User: What is the target?

Reply: It is a globin domain-containing protein from Sulfurimonadaceae. The site is a largely helical surface that takes in the end of the chain and a nearby loop.

User: Here is the target sequence: MIPEEHFKNLQKSAPKVAENIHEITERTFTLLFDAHPELKVLFKDVSREYPREFGSAVLALSSLIDRPDKLQLFAVKFKAMHPSVSPEAFGFMFEALLRAMKQVMGLKALPKAINAWDAAITHFREHYL

The starting binder is an antibody Fv: VH: EVQLQQSGAELVKPGASVKLSCTASGFTFTKYAMHWVKQRPEQGLEWIGRIFPLDGDTKYDPKFQGKATITADTSSNTAYLQLSSLTSEDTAVYYCARGRNFFYWGQGTTLTVSS VL: DIVLTQSQKFMSTSVGDRVSVTCKASQNVLYDLAWYQQKPGQSPKALIYSAINRYSGVPDRFTGSGSGTDFTLTISNVQSEDLAEYFCQQFYKDPTTFGGGTKLEIK

Computed backbone of the complex, before any changes:
């Protein structure tokens, strides 16, 4: 479980992340493939709806992070969205996601909100992925 | 480049304690769990436990509860495995590994418990 | 705990052959299974993640297959450097567990 302070800040920031989720998703993969062009091949098997599905999954994480039984099932679905992505590549993808949130939201990205998303993502990666 | 550098081989007496170390570089130490694995020739690989260095949260296989203590020092990016009340059953190679999927392994530390 | 059984402890083969190492889980682990190679005197090296995907740099003669409870690591066109012990590992449920290993000898 993540600390309650992070959970509250995650919930408070989720509506603003949702408003920007399309641009955050686009920026995430731009940043990821600029830094790690060799990782493109790992995403070759994703659906045509992958950008929308990824954005929805990021938002769903914020509502599921305090529910371990649902997180276990969510992790199965999350991995199935990008079945060839390696554990190391998930790490780079989440780093790019946090950077994209900062870049797209600018001054609206309060440090405590970014720290909350970082905590949720770290917990999900390390316990479920 | 991710690297896990483990401390050198140990020769210790039964009943003693030992503290093994694993120093990490090439990644943000506080963002990844550090795991410890025991290997004996005929027993294979056994997961001991892990620590999240940021908050010190630990989890152990029940077989190692009371035997093993895992700690971390975020100022030196080092995880530790302390083994107490050593017996011949603790003679093994001990590995540290980063993350749940064990892609990154240390080089191993040989512990010999000899009377 | 989820028990992983590698039924063959030793296998002997020749360069150029095809060999299959099996791993059976005591319960459904979906695709949350990894394969490792350990050469004498070395730490384990990760080969396969999510049951079927090769890590970068792993030769394409190594192939993972299966899901659920029955998994196979296949080595085609075996090379002399494939002399090693091969382990499966499940990370579906804590505690993570390992198979007992299969030692591959090259004649």
């Amino acid at each position: 479980m993540i600390p309650e302070e992070h959970f509250k800040n995650l919930q408070k920031s989720a509506p603003k992340v949702a408003e920007n989720i399309h641009e955050i998703t686009e920026r995430t993969f731009t940043l990821l493939f600029d830094a790690h062009p060799e990782l493109k091949v790992l995403f070759k098997d994703v659906s045509r709806e992958y950008p929308r599905e990824f954005g929805s999954a990021v938002l769903a994480l914020s509502s599921l992070i305090d529910r371990p039984d649902k997180l276990q099932l969510f992790a199965v679905k999350f991995k199935a969205m990008h079945p060839s992505v390696s554990p190391e590549a998930f790490g780079f993808m989440f780093e790019a996601l946090l950077r994209a949130m900062k870049q797209v939201m600018g001054l609206k990205a309060l440090p405590k909100a970014i720290n909350a998303w970082d905590a949720a993502i770290t917990h999900f990666r390390e316990h479920y992925l | 480049e991710v690297q896990l550098q483990q401390s050198g081989a140990e020769l210790v007496k039964p009943g003693a304690s030992v503290k093994l170390s694993c120093t990490a570089s090439g990644f943000t130490f506080t963002k990844y769990a550090m795991h410890w694995v025991k290997q004996r020739p005929e027993q294979g690989l056994e997961w001991i436990g892990r620590i999240f260095p940021l908050d010190g949260d630990t989890k152990y296989d029940p077989k190692f509860q009371g035997k093993a203590t895992i700690t971390a020092d975020t100022s030196s990016n080092t995880a530790y495995l302390q083994l107490s009340s050593l017996t011949s059953e603790d003679t093994a190679v001990y590995y540290c590994a980063r993350g749940r999927n064990f892609f990154y392994w240390g080089q191993g530390t040989t512990l010999t418990v000899s009377s | 705990d989820i028990v992983l059984t590698q039924s063959q402890k030793f296998m002997s083969t020749s360069v150029g052959d095809r060999v299959s190492v099996t791993c059976k889980a005591s319960q459904n682990v979906l695709y949350d299974l990894a394969w490792y190679q350990q050469k004498p005197g070395q730490s384990p090296k990760a080969l396969i993640y999510s049951a079927i995907n090769r890590y970068s740099g792993v030769p394409d003669r190594f192939t993972g297959s299966g899901s659920g409870t029955d998994f196979t690591l296949t080595i085609s066109n075996v090379q002399s450097e494939d002399l090693a012990e091969y382990f499966c590992q499940q990370f579906y449920k804590d505690p993570t567990t390992f198979g007992g290993g299969t030692k591959l000898e090259i004649k």

How should I read the results?

Reply: Every structure and every mutation's effect here is computed, not measured. HC and LC mark the antibody's heavy and light chains, each numbered sequentially rather than by an antibody scheme, and unprefixed residues are the target's. Each step is compared with the baseline, the best design so far.

User: The first step combines HC Y32E, HC F103Y and LC F91I. Where is it predicted to rank?

Reply: Below the baseline. HC Y32, in CDR-H1, lies against R125 and E126, while HC F103 only grazes E88, and LC F91 grazes K79 and L129. The variant cannot be placed reliably on the target. Replacing a ring with an acid beside E126 may be unfavorable, but the three mutations cannot be separated.

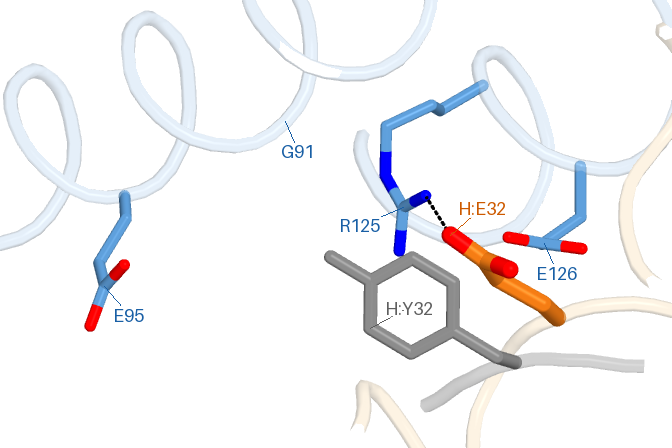
HC Y32E near target R125 and E126, with the old side chain gray, the new one orange and target residues blue. Each close-up shows one of several predicted models, with close polar atoms joined by dashes; some don't hold up in repeat predictions, and the text doesn't count them.

User: Is HC Y32H alone tolerated without loss of predicted affinity?

Reply: No, predicted affinity drops, and again no dependable binding mode emerges. Histidine keeps a ring, but a smaller, more polar one, which suggests that R125 and E126 favor tyrosine's broad face.

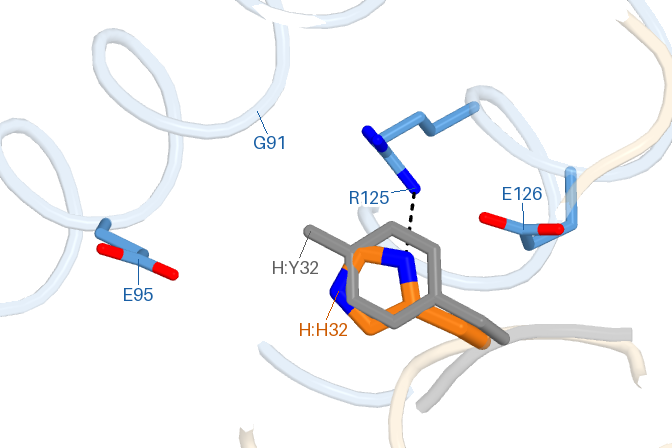
HC Y32H with target R125 and E126.

User: Is HC Y32D with HC F52I and LC F91I a predicted gain, loss or neutral change?

Reply: A loss, with the binder's placement uncertain. It removes the ring against R125 and E126, along with the CDR-H2 ring of HC F52 against E126 and H127. Losing both plausibly costs packing, though no mutation can be blamed individually.

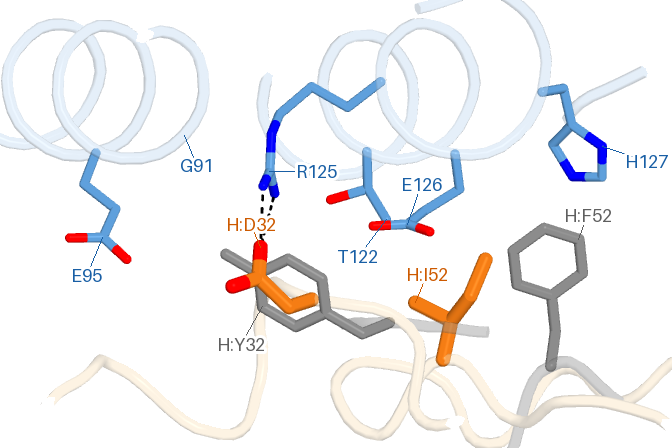
HC Y32D and HC F52I around target R125, E126 and H127.

User: How does HC K31D with HC N101Y and LC L30I compare in predicted affinity?

Reply: It falls short of the baseline. HC K31 forms a salt bridge with D118 and a backbone hydrogen bond to R125. HC N101, in CDR-H3, rests on P87 and hydrogen-bonds to the L129 backbone, and LC L30 touches V76. The variant has no trustworthy docked structure. An aspartate facing D118 could turn attraction into repulsion, but the other mutations may also matter.

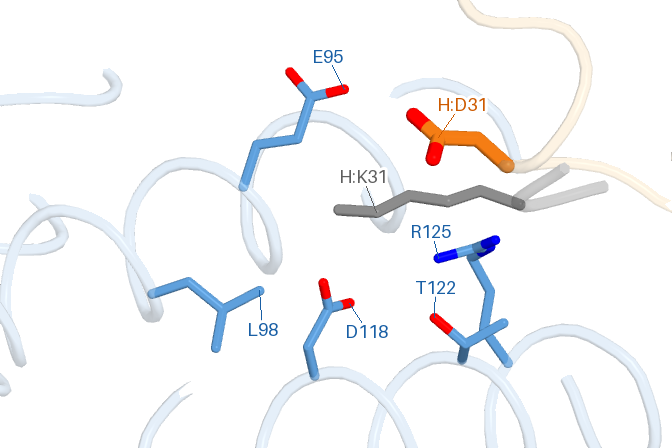
HC K31D near target D118 and R125, with the variant overlaid on the earlier design's pose.

User: Which is expected to bind more tightly, the baseline or a variant with HC G99Y, HC Y104R and LC D32K?

Reply: The baseline. There, HC G99 just reaches E126, HC Y104 hydrogen-bonds to E88, and LC D32 forms a salt bridge with K79. The variant's position is unresolved. A lysine facing K79 and new bulk at the glycine are both plausible, unproven causes.

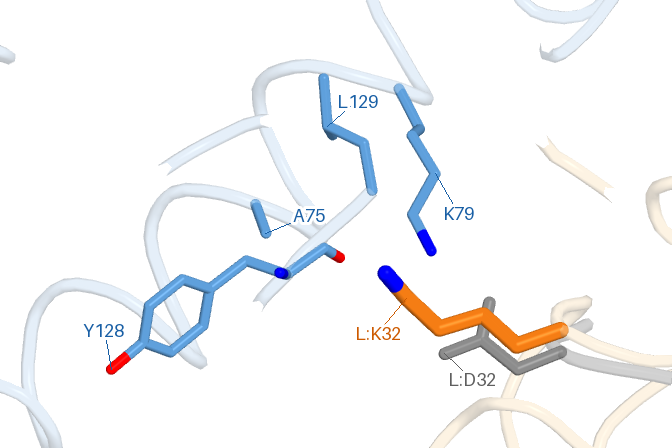
LC D32K near target K79, with the variant superimposed on the earlier design's pose.

User: Where does HC N101L rank in the predictions?

Reply: Below the baseline, without a convincing fit to the target. Leucine is similar in size to asparagine but has no amide for hydrogen bonding, so this spot beside P87 and the L129 backbone may favor a small polar group.

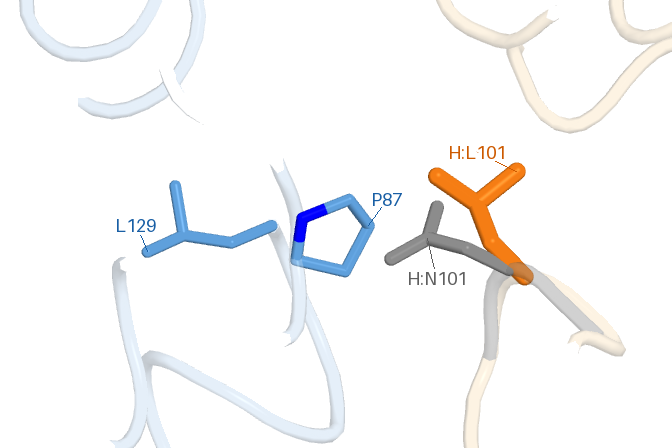
HC N101L beside target P87 and L129.

User: Does predicted affinity hold up with HC D55E?

Reply: Yes, it even improves, and this becomes the baseline. The CDR-H2 residue keeps its charge and gains a methylene group. Neither version touches the target consistently, so the contacts do not explain the gain.

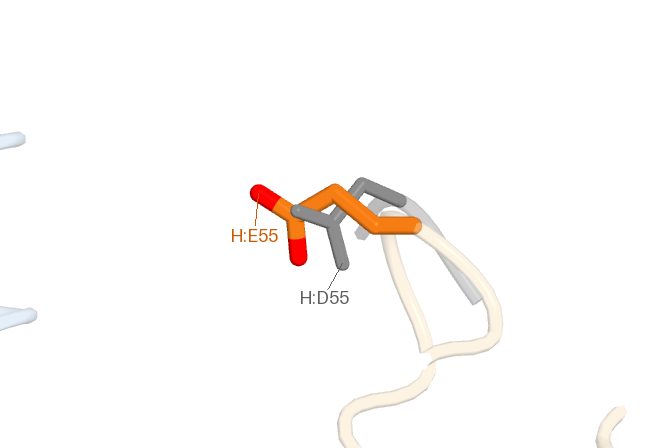
HC D55E, with no target residue near enough to draw.

User: How would you label HC N101L on this new baseline: gain, loss or neutral?

Reply: A large predicted loss. Here the asparagine rests on P87 without a steady bond to L129, yet leucine still leaves the complex poorly defined. That hydrogen bond is therefore probably not the whole explanation, and shape may count too.

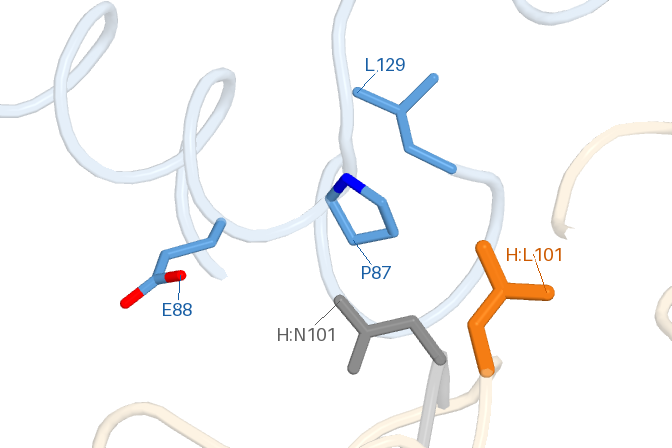
HC N101L among target P87, E88 and L129.

User: How does HC T30I compare in expected affinity?

Reply: It far outperforms the baseline and replaces it. Neither threonine nor isoleucine at this CDR-H1 position keeps contact with the target. However, HC L54 now sits against T122 and HC E55 against H123, so the more hydrophobic side chain may act indirectly by settling neighboring CDR-H2.

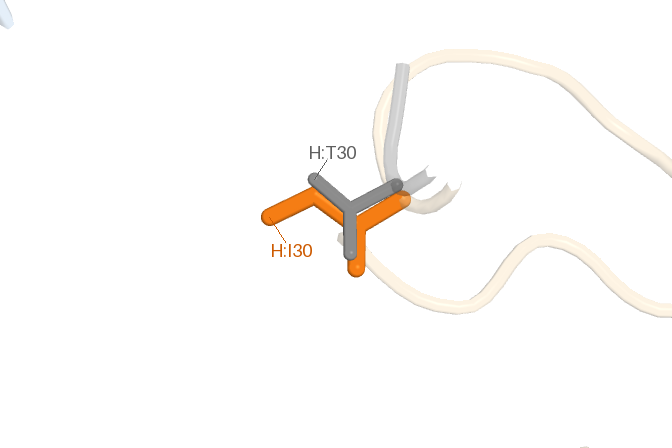
HC T30I, with no target residue within drawing range.

User: Which is predicted to bind more tightly, LC D32N or the baseline?

Reply: The baseline. The salt bridge from CDR-L1 to K79 becomes a hydrogen bond. Asparagine keeps nearly the same shape, which points to the negative charge as the useful feature.

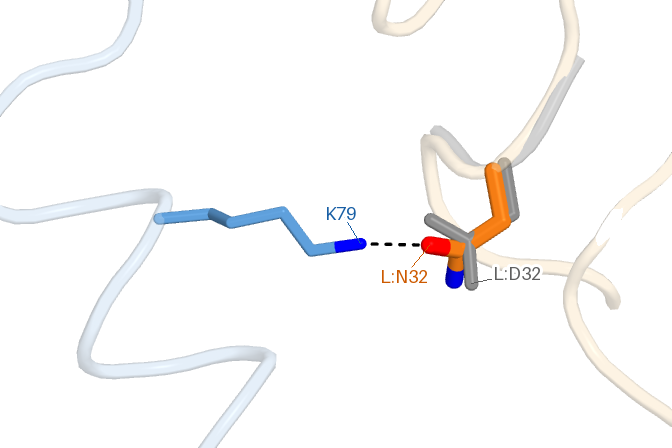
LC D32N facing target K79.

User: What is the predicted ranking for HC F103Q?

Reply: Below the baseline. Both side chains only brush E88. Elsewhere, HC R100 comes close to the similarly charged K79, and LC Y49 gains a hydrogen bond to the S86 backbone. The phenylalanine may help support CDR-H3, but direct contacts do not account for the loss.

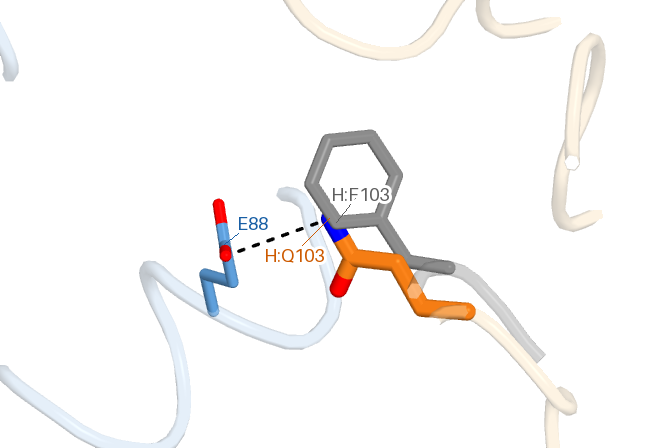
HC F103Q near target E88.

User: Are HC D57E, HC N101L and HC F103Q tolerated together?

Reply: No, predicted affinity is lost. HC position 57 skims H127 either way, as HC position 103 does E88. The leucine only grazes P87 and L129, giving up the asparagine's packing and hydrogen bond. The HC R100 and LC Y49 shifts recur, and LC Y49 stops packing against S84. Two of these mutations already lose alone, so the effect of HC D57E is unknown.

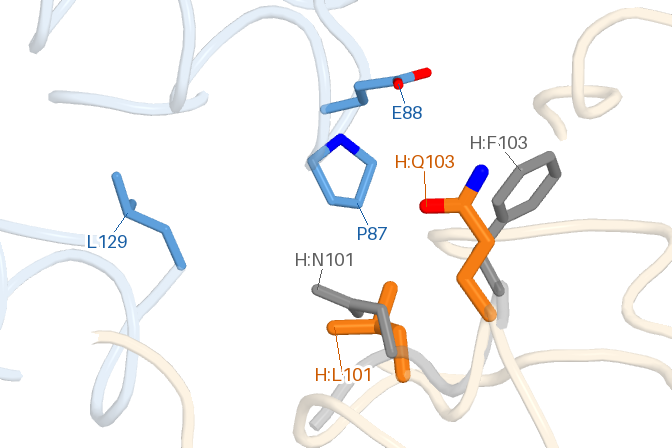
HC N101L and HC F103Q near target P87, E88 and L129.

User: Is HC A33K with LC D32E and LC Y92L a gain, loss or neutral change for modelled binding?

Reply: A gain, and all three carry forward. HC K33 keeps the alanine's backbone hydrogen bond to E126, lies along E126 and H127, and adds hydrogen bonds to H127 and the E126 backbone. LC E32 preserves the K79 salt bridge, while LC L92 only brushes Q72, losing the tyrosine's backbone bond. HC R100 gains a backbone bond to E126 but also nears K79, so that proximity does not rule out improvement. The lysine's reach is an appealing explanation, but no variant isolates it.

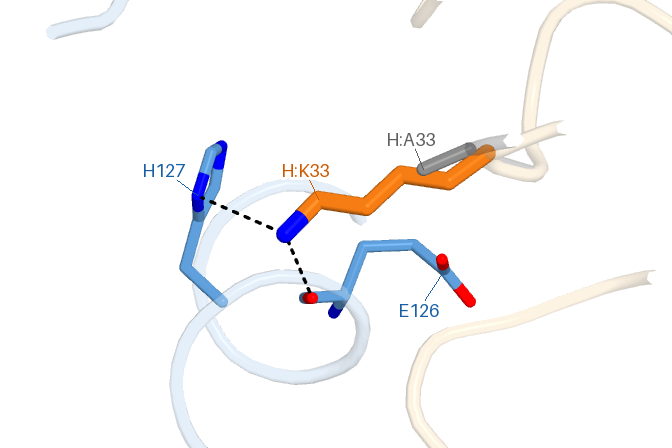
HC A33K against target E126 and H127.

User: How does LC F91L compare in predicted affinity?

Reply: It matches the baseline closely and is not kept. Neither side chain at this CDR-L3 position holds a contact with the target. LC Y49 gains a bond to the S86 backbone, while HC R100 loses those to the Y128 and L129 backbones, with no clear net effect.

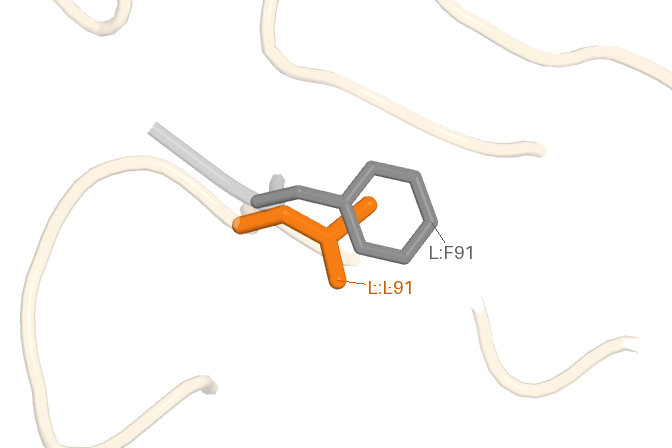
LC F91L, with no target residue close enough to show.

User: Between HC E55H and the baseline, which is expected to bind more tightly?

Reply: The baseline, by a wide margin. HC E55 now lies against H123 and hydrogen-bonds to both H123 and H127, whereas histidine touches P3 instead. The contacts of HC K33 with H127 and HC L54 with T122 also loosen, and HC R100 loses its backbone bond to E126. LC Y55 gains packing on S86 and E88, evidently too little to compensate. A long, flexible acid seems to suit the histidine pair.

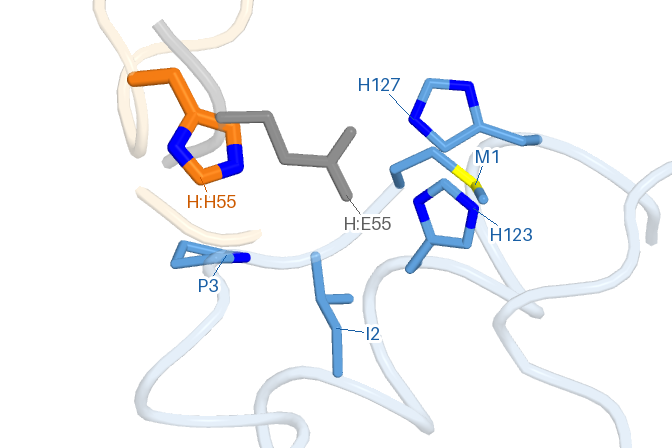
HC E55H near target P3, H123 and H127.

User: Which design is best overall?

Reply: The one carrying HC T30I, HC A33K, HC D55E, LC D32E and LC Y92L. It has a confidently modelled interface and is predicted to bind far better than the start.

Its sequence is: VH: EVQLQQSGAELVKPGASVKLSCTASGFTFIKYKMHWVKQRPEQGLEWIGRIFPLEGDTKYDPKFQGKATITADTSSNTAYLQLSSLTSEDTAVYYCARGRNFFYWGQGTTLTVSS VL: DIVLTQSQKFMSTSVGDRVSVTCKASQNVLYELAWYQQKPGQSPKALIYSAINRYSGVPDRFTGSGSGTDFTLTISNVQSEDLAEYFCQQFLKDPTTFGGGTKLEIK

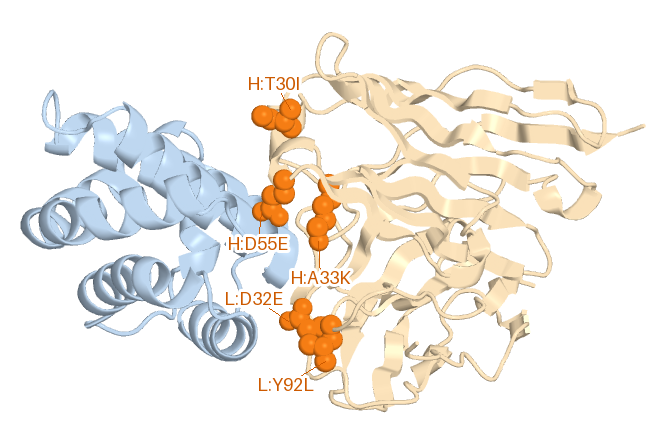
The final complex, with the target pale blue, the binder pale orange and the side chains that differ from the start as orange spheres.

User: What does this target want from a binder?

Reply: The predictions favor close coverage of the target's end, from T122 to L129. That means aromatic rings at HC Y32 and HC F52 around E126, a long acid at HC E55 for H123 and H127, and a small amide at HC N101 beside P87 and L129. HC R100 bonds to the terminal backbone and HC K33 to E126 and H127, though neither is tested alone.

Opposite charges flank this patch, with HC K31 meeting D118 and an acid at LC position 32 meeting K79. LC Y49, LC N53 and LC Y55 cover the loop from P83 to P87. With little or no direct contact, isoleucine is favored at HC position 30 and phenylalanine over glutamine at HC position 103.

The predictions argue against replacing HC Y32 with smaller polar residues, neutralizing LC position 32, or putting leucine at HC position 101 or histidine at HC position 55. Reversing either flanking charge also looks unfavorable, though that evidence comes only from combined mutations.